# Binder side chains at the surface of a DUF559 protein

The target is a DUF559 domain-containing protein from Candidatus Methanoperedens nitroreducens.

Target sequence: MSNLRKEFWFLSTLSLEGLLTKCENCGNWKEDDKPLCYDCWLKSKNIKKGIKTALTKDKPQIKYTYQNFREKHKEGLKVRTKHGLLVRSRIERTIAEFLTDNGIIVQYEPTLILDGQKLHPDFYIQAIGIYLEHWGSDEPDYIQNRRKKEDIYKKHNIKYISTEESDVDNIYDKLKIELSKYGINKTEWK

Starting minibinder: SRKARKMKRAGRRLRRRLRDEPDPDPEETASAIFDAAVRRIGIGLLSEPPQELLNAFVEGYVEASQ

The two are predicted to dock like this:
């Protein structure tokens, strides 16, 4: 209950800074420089029917965490994207920059809570409600951990797309293919 | 970026509005406020990665807590 009052003041403060306005379609808060709020934007897109709008309302147990740059250096966040996001590898930078340049907003390393266990997929693509994993190694120990993660995702019906080290030389083509399965098709990719 | 600068100002302003409330862990408080607002109203603050906007908001809130 205390957070509802703080959330009200947060949204009011964002409005005063010129970051939020009201959506003309539904009256909910939206970003100032967007025509629609996120929910109306999702409804207005010709996203293939395999993408359920309920994922934006399923309230996934995603938790955004503050990245203190000085502390995160010791945790392997070494690479900055051109948009200011800190990631763990050059390939993660490549993926994040491609998606963001093409208008596909991602959350990096969200906390996904499944039966009280915390997982950190590489990305969450909010517009289509799916995760993205880059499997960064073919080493046997890494593959064992990868398989455990894949089994957990399957057990919990977690929707995700993935790329792996063998995709790196063709990463953009792989991303385009995987995204098209979820209705993101662009006539011109940036 | 411009949005990140505005977000940092918002963090400072929110903390000043709440200065009468003790806040022993301002980083966690600010993170929770941001996360709850994103989850509740579905905005991504979408012209930049939400993580950059979160970081800017928390920095402003923590600065104003000192």
């Amino acid at each position: 209950m205390s957070n509802l009052r703080k959330e009200f003041w947060f949204l009011s403060t964002l409005s005063l800074e010129g970051l939020l306005t009201k959506c003309e379609n539904c009256g909910n808060w939206k970003e100032d420089d967007k025509p629609l709020c996120y929910d109306c934007w999702l409804k207005s897109k010709n996203i293939k029917k395999g993408i359920k709008t309920a994922l934006t309302k399923d309230k996934p147990q995603i938790k955004y965490t503050y990245q203190n740059f000085r502390e995160k250096h010791k945790e392997g966040l070494k690479v900055r994207t051109k948009h200011g996001l800190l990631v763990r590898s050059r390939i993660e930078r490549t993926i994040a920059e491609f998606l963001t340049d093409n208008g596909i907003i991602v959350q990096y390393e969200p906390t996904l809570i499944l039966d009280g266990q915390k997982l950190h997929p590489d990305f969450y693509i909010q517009a289509i409600g799916i995760y993205l994993e880059h499997w960064g190694s073919d080493e046997p120990d890494y593959i064992q951990n990868r398989r455990k993660k894949e089994d957990i995702y399957k057990k919990h019906n977690i929707k995700y797309i993935s790329t792996e080290e063998s995709d790196v030389d063709n990463i953009y083509d792989k991303l385009k293919i995987e995204l098209s399965k979820y209705g993101i098709n662009k006539t011109e990719w940036k | 970026s411009r949005k990140a600068r505005k977000m940092k100002r918002a963090g400072r302003r929110l903390r000043r509005r709440l200065r009468d409330e003790p806040d022993p862990d301002p980083e966690e408080t600010a993170s929770a406020i941001f996360d709850a607002a994103v989850r509740r109203i579905g905005i991504g603050l979408l012209s930049e990665p939400p993580q950059e906007l979160l970081n800017a908001f928390v920095e402003g809130y923590v600065e104003a807590s000192q």

Every structure, gain, loss and neutral effect described here is computed rather than measured.

## Step 1

How do Arg17Gln, Glu27Ser and Glu59Phe, one in each binder helix, compare with the starting design, the first reference?

Result: They are predicted to destabilize the complex greatly, leaving no reliable pose. Arg17 originally hydrogen-bonds to target Thr13, and both glutamates lie against target Tyr66. The three changes' effects cannot be separated.

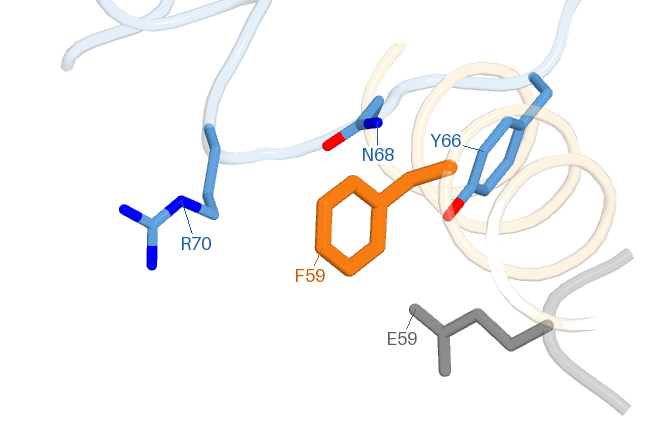
Glu59Phe near target Tyr66, Asn68 and Arg70, with the old side chain gray, the new orange and target residues blue. Here and below, any dashes link polar atoms that lie close in one sampled model; some don't hold up in repeat predictions, and the text doesn't count them.

## Step 2

What do Gln51Ser and Glu52Asp do in helix 3?

Result: They give a predicted loss. Gln51 hydrogen-bonds to the backbone of target Thr65, which serine is probably too short to reach. Position 52 has little contact either way.

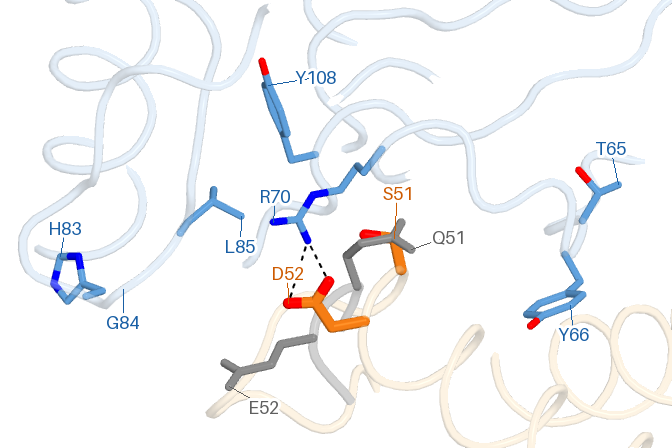
Gln51Ser and Glu52Asp near target Thr65, His83 and Tyr108.

## Step 3

What follows from Ala36Tyr in helix 2, with Pro50Phe and Phe57Arg in helix 3?

Result: The predicted loss is large, and the binder cannot be placed confidently. Arginine may be a poor substitute for Phe57 against the target's nonpolar Phe10, though the two new rings could also crowd the interface.

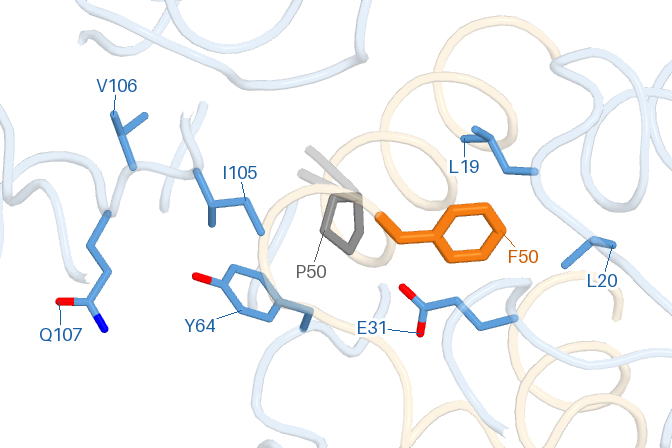
Pro50Phe near target Tyr64, Ile105 and Gln107.

## Step 4

How does Leu14Tyr in helix 1 fare with Glu52Ala in helix 3?

Result: The pair is predicted to destabilize the complex severely, with no dependable pose. Leu14 rests against target Trp9 and Phe10, where a polar hydroxyl may fit badly. Glu52 only grazes the target.

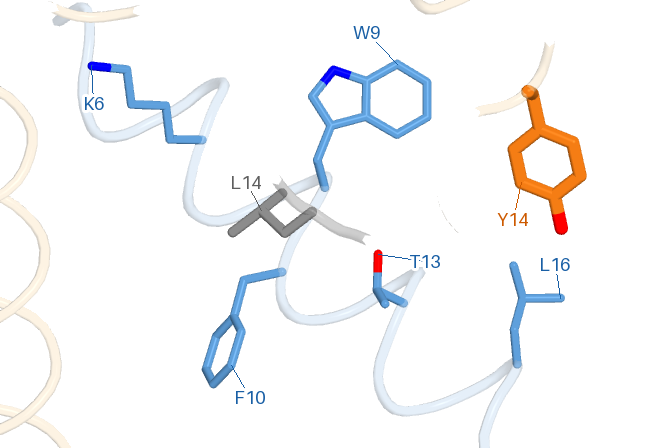
Leu14Tyr near target Lys6, Trp9 and Phe10.

## Step 5

What happens with Leu18Met in helix 1 and Glu27Ser in helix 2?

Result: There is a predicted loss. The original side chains meet target Lys6 and Tyr66, respectively, but the variant's placement is too uncertain to show what replaces those contacts.

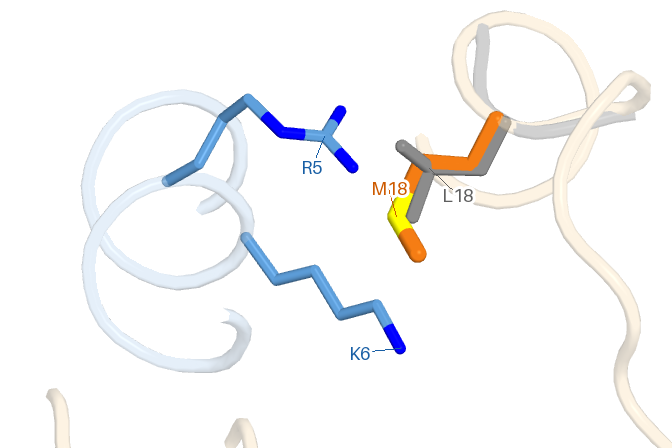
Leu18Met near target Arg5 and Lys6.

## Step 6

What comes of Leu14Phe in helix 1 and Gly42Arg in the loop after helix 2?

Result: The pair is predicted to stabilize the complex and becomes the reference. Phe14 keeps leucine's contacts with target Trp9 and Phe10 and reaches Lys6. Where glycine offered almost nothing, Arg42 lies against target Tyr38 and forms a salt bridge with Asp39. Aromatic packing and charge pairing may both contribute.

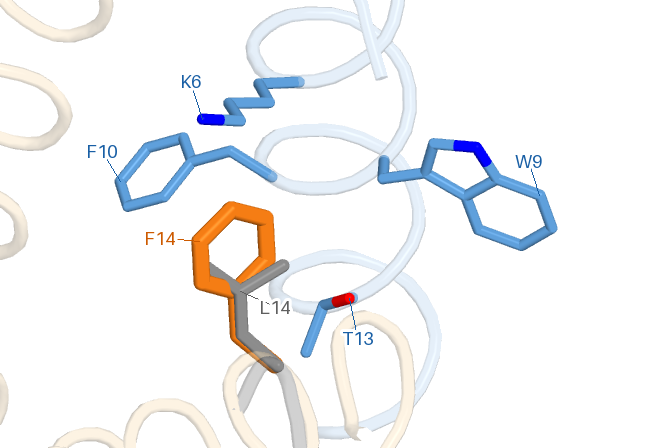
Leu14Phe near target Lys6, Trp9 and Phe10.

## Step 7

What is the effect of Glu27Ile in helix 2, Leu46Asn in the following loop and Leu54Trp in helix 3?

Result: They bring a predicted loss, and the binder shifts. Isoleucine cannot make Glu27's hydrogen bonds to target Asn68 and Thr111. Trp54, perhaps too bulky, gives up leucine's packing along target Tyr64 to Tyr66. Position 46 stays marginal.

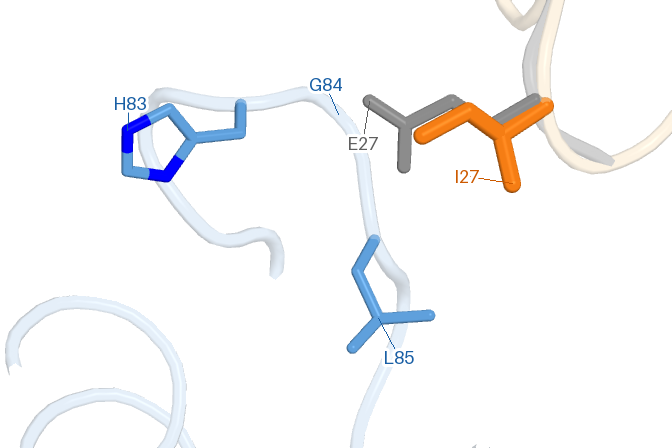
Glu27Ile near target His83, Gly84 and Leu85.

## Step 8

How do the loop changes Ile43Leu and Leu45Phe fare?

Result: Predicted stability is essentially unchanged, so the reference stays. Leu43 gains a contact with target Leu20, while either residue at position 45 only brushes target Glu31.

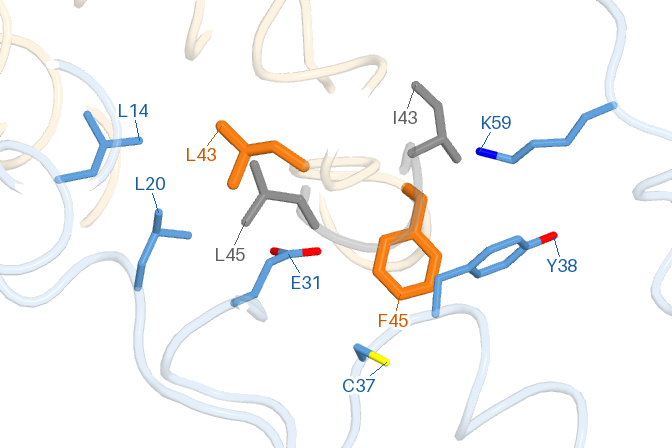
Ile43Leu and Leu45Phe near target Leu14, Leu20 and Glu31.

## Step 9

What if the loop change Ile43Leu accompanies Asp35Asn in helix 2?

Result: This is a predicted gain, and both changes are carried forward. Unlike isoleucine, Leu43 reaches target Phe10 and Leu14. Asn35 keeps aspartate's contact with target Lys63 and its hydrogen bond to the Tyr64 backbone. The contrast with step 8 hints that removing the charge helps, but neither change is tested alone.

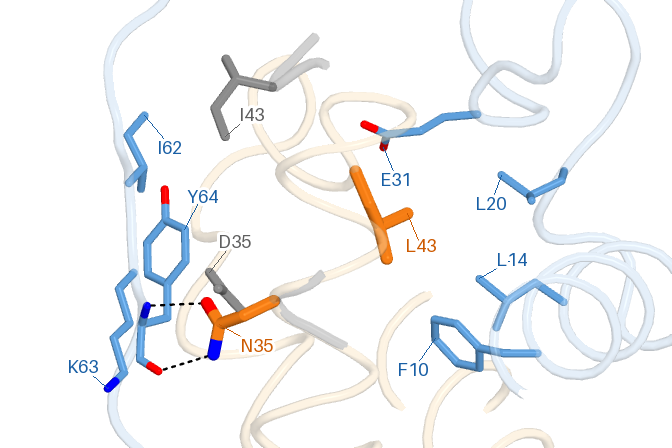
Ile43Leu and Asp35Asn near target Phe10, Leu14, Lys63 and Tyr64.

## Step 10

What do Ala37Gly in helix 2, Leu45Phe in the following loop and Val62Ile in helix 3 do together?

Result: They are predicted to stabilize the complex, making a new reference. The larger Ile62 turns faint contacts into packing against target Tyr66, Thr111 and Ile113. Phe45 trades leucine's contacts with target Tyr38, Ile62 and Tyr64 for Glu31, to which its backbone hydrogen-bonds. Gly37 loosens contact with target Phe10. Credit cannot be assigned to any one change.

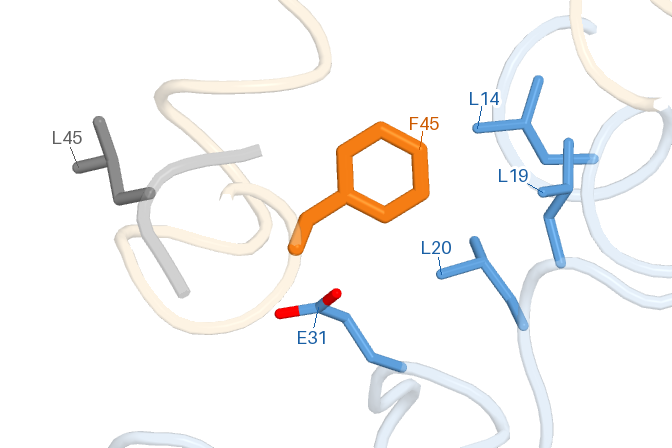
Leu45Phe near target Leu19, Leu20 and Glu31.

## Step 11

How does helix 2 respond to Glu27Ala and Ile41Tyr?

Result: A large predicted loss comes with a shifted pose. Ala27 still touches target Tyr66 but cannot hydrogen-bond through its side chain to Asn68 or Thr111. Tyr41 keeps target Leu11 while exchanging Leu20 for Glu7.

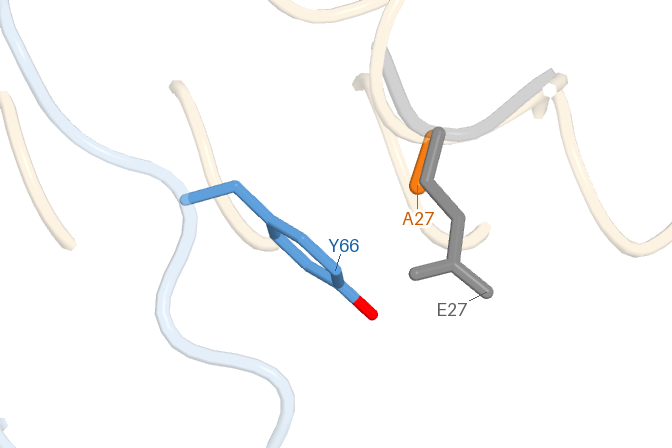
Glu27Ala near target Tyr66.

## Step 12

What follows from Ala10Leu in helix 1 and Leu54Phe in helix 3?

Result: They are predicted to destabilize the complex strongly. Yet both touch more of the target, Leu10 adding Thr13 and Leu14, and Phe54 adding Thr65. The bulk may disturb neighbors, since the binder's Lys3 loses its salt bridge to target Glu31.

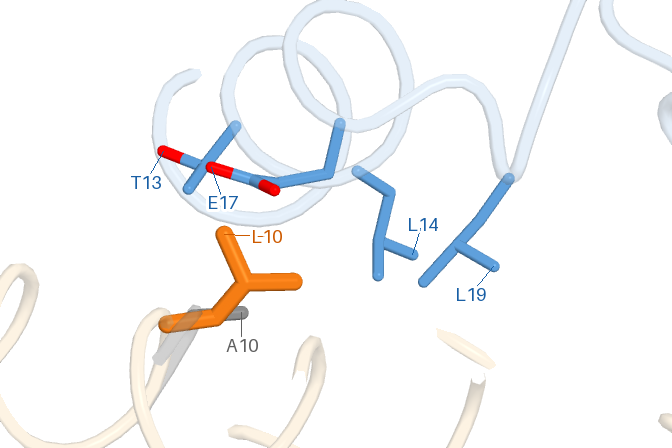
Ala10Leu near target Thr13, Leu14 and Glu17.

## Step 13

What about Leu54Pro and Val58Ala, both in helix 3?

Result: The predicted loss is large. Pro54 keeps target Tyr64 but loses Tyr66, which Ala58 still touches. Smaller side chains probably cover these rings less well, and proline may distort the helix.

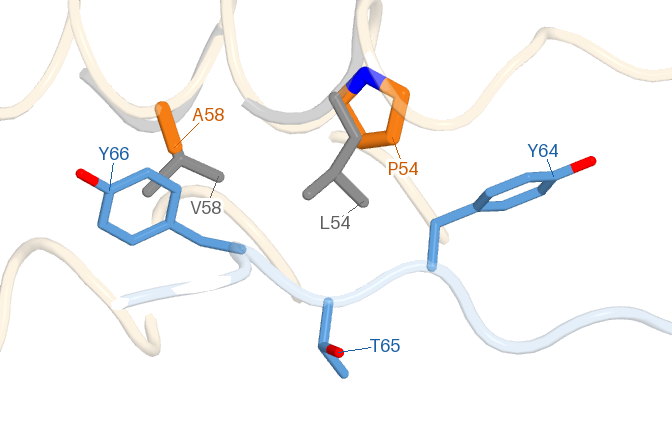
Leu54Pro and Val58Ala near target Tyr64, Thr65 and Tyr66.

## Step 14

How do Ala10Arg in helix 1 and Leu54Lys in helix 3 fare?

Result: They cause a large predicted loss, with no trustworthy pose. Arginine may be too long for alanine's place beside target Glu17, despite the opposite charges. Lysine puts a charge where leucine meets target Tyr64 and Tyr66.

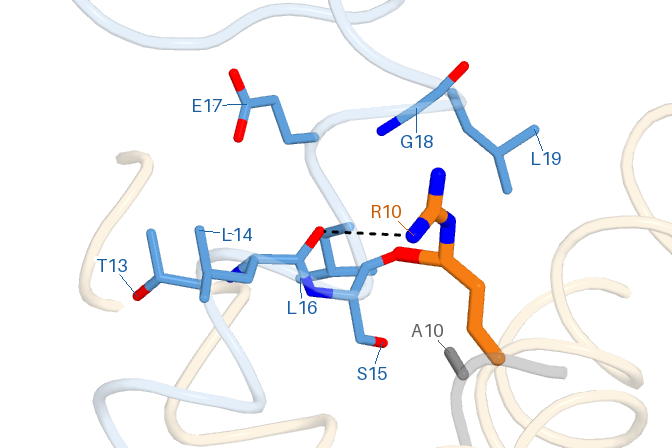
Ala10Arg near target Thr13, Leu14 and Glu17.

## Step 15

What is the effect of Lys6Asp in helix 1 and Asp25Phe in the following loop?

Result: The pair is predicted to destabilize the complex sharply. Asp6 still touches target Leu19, and position 25 has little contact either way, so direct contacts explain little. The new negative charge may be unfavorable near target Glu17.

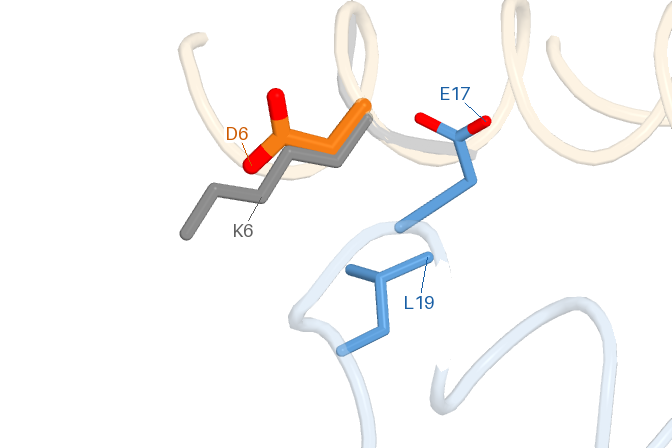
Lys6Asp near target Glu17 and Leu19.

## Step 16

What happens with Phe14Tyr in helix 1, plus Glu27Ala and Arg39Lys in helix 2?

Result: Together they produce a large predicted loss. Tyr14 retains its aromatic partners and adds a hydrogen bond to the backbone of target Lys6, while Lys39 newly reaches target Gln61. Losing Glu27's hydrogen bonds may outweigh these additions.

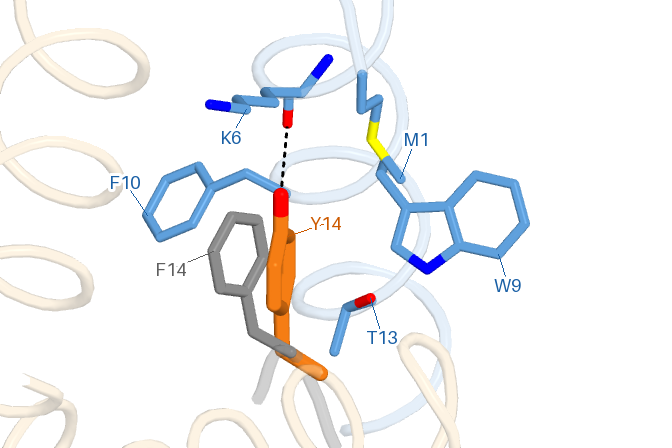
Phe14Tyr near target Lys6, Trp9, Phe10 and Thr13.

## Step 17

What comes of Asn35Asp in helix 2 and Ile62Val in helix 3?

Result: Restoring these starting residues is predicted to destabilize the complex greatly. Asp35 loses the hydrogen bond to the backbone of target Tyr64, although aspartate made it in earlier designs. The shorter Val62 keeps target Ile113 but loses Tyr66 and Thr111.

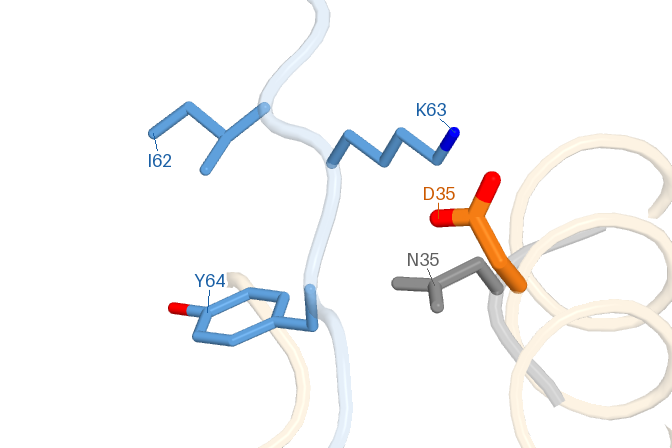
Asn35Asp near target Ile62, Lys63 and Tyr64.

## Step 18

What do Glu28Arg and Gly37Asp do in helix 2?

Result: They give a large predicted loss. Unlike glycine, Asp37 presses against target Phe10 and Glu7, where like charges probably repel. Arg28 loses glutamate's faint contact with target Lys63.

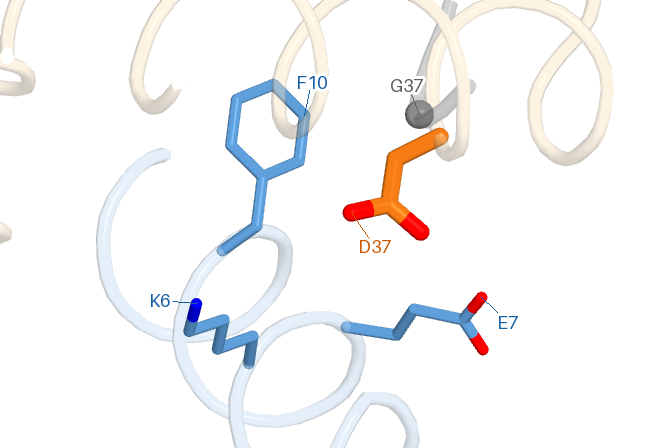
Gly37Asp near target Lys6, Glu7 and Phe10.

## What this target wants

The best design is the reference from step 10, carrying Leu14Phe, Asp35Asn, Ala37Gly, Gly42Arg, Ile43Leu, Leu45Phe and Val62Ile. Its predicted gain over the start is large, and its interface is modelled with confidence.

Final sequence: SRKARKMKRAGRRFRRRLRDEPDPDPEETASAIFNAGVRRIRLGFLSEPPQELLNAFVEGYIEASQ

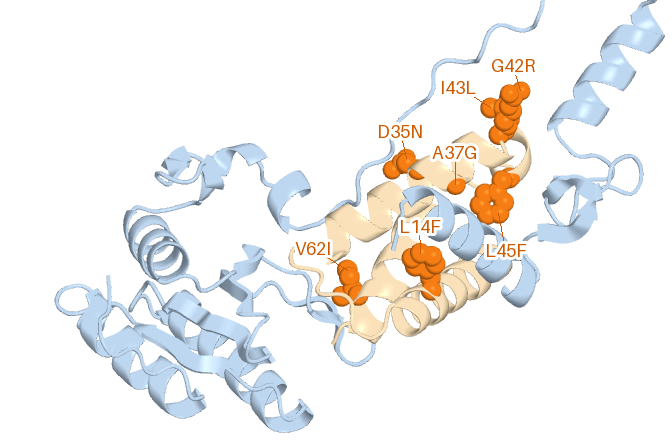
The final complex, with the target pale blue, the binder pale orange and side chains that differ from the start as orange spheres.

The predictions favor a binder that covers two aromatic patches with nonpolar side chains. At target Trp9 and Phe10, Phe14 meets both rings, while Ile33, Phe34 and Phe57 surround Phe10. At target Tyr64 and Tyr66, the binder uses aliphatic Leu54, Val58 and Ile62, the last extending to target Ile113.

Polar groups complete the favored interface. The binder's Glu27 hydrogen-bonds to target Asn68 and Thr111, and its Asn35 and Gln51 to the target backbone. Its Lys3, Arg9, Arg13, Arg40 and Arg42 pair with the target's acidic residues.

Because changes come in groups, the cautions are inferences. The predictions disfavor replacing the binder's Glu27 or Leu54, enlarging Ala10, shortening Gln51, using tyrosine at position 14, or placing aspartate at positions 6 and 37, near target glutamates.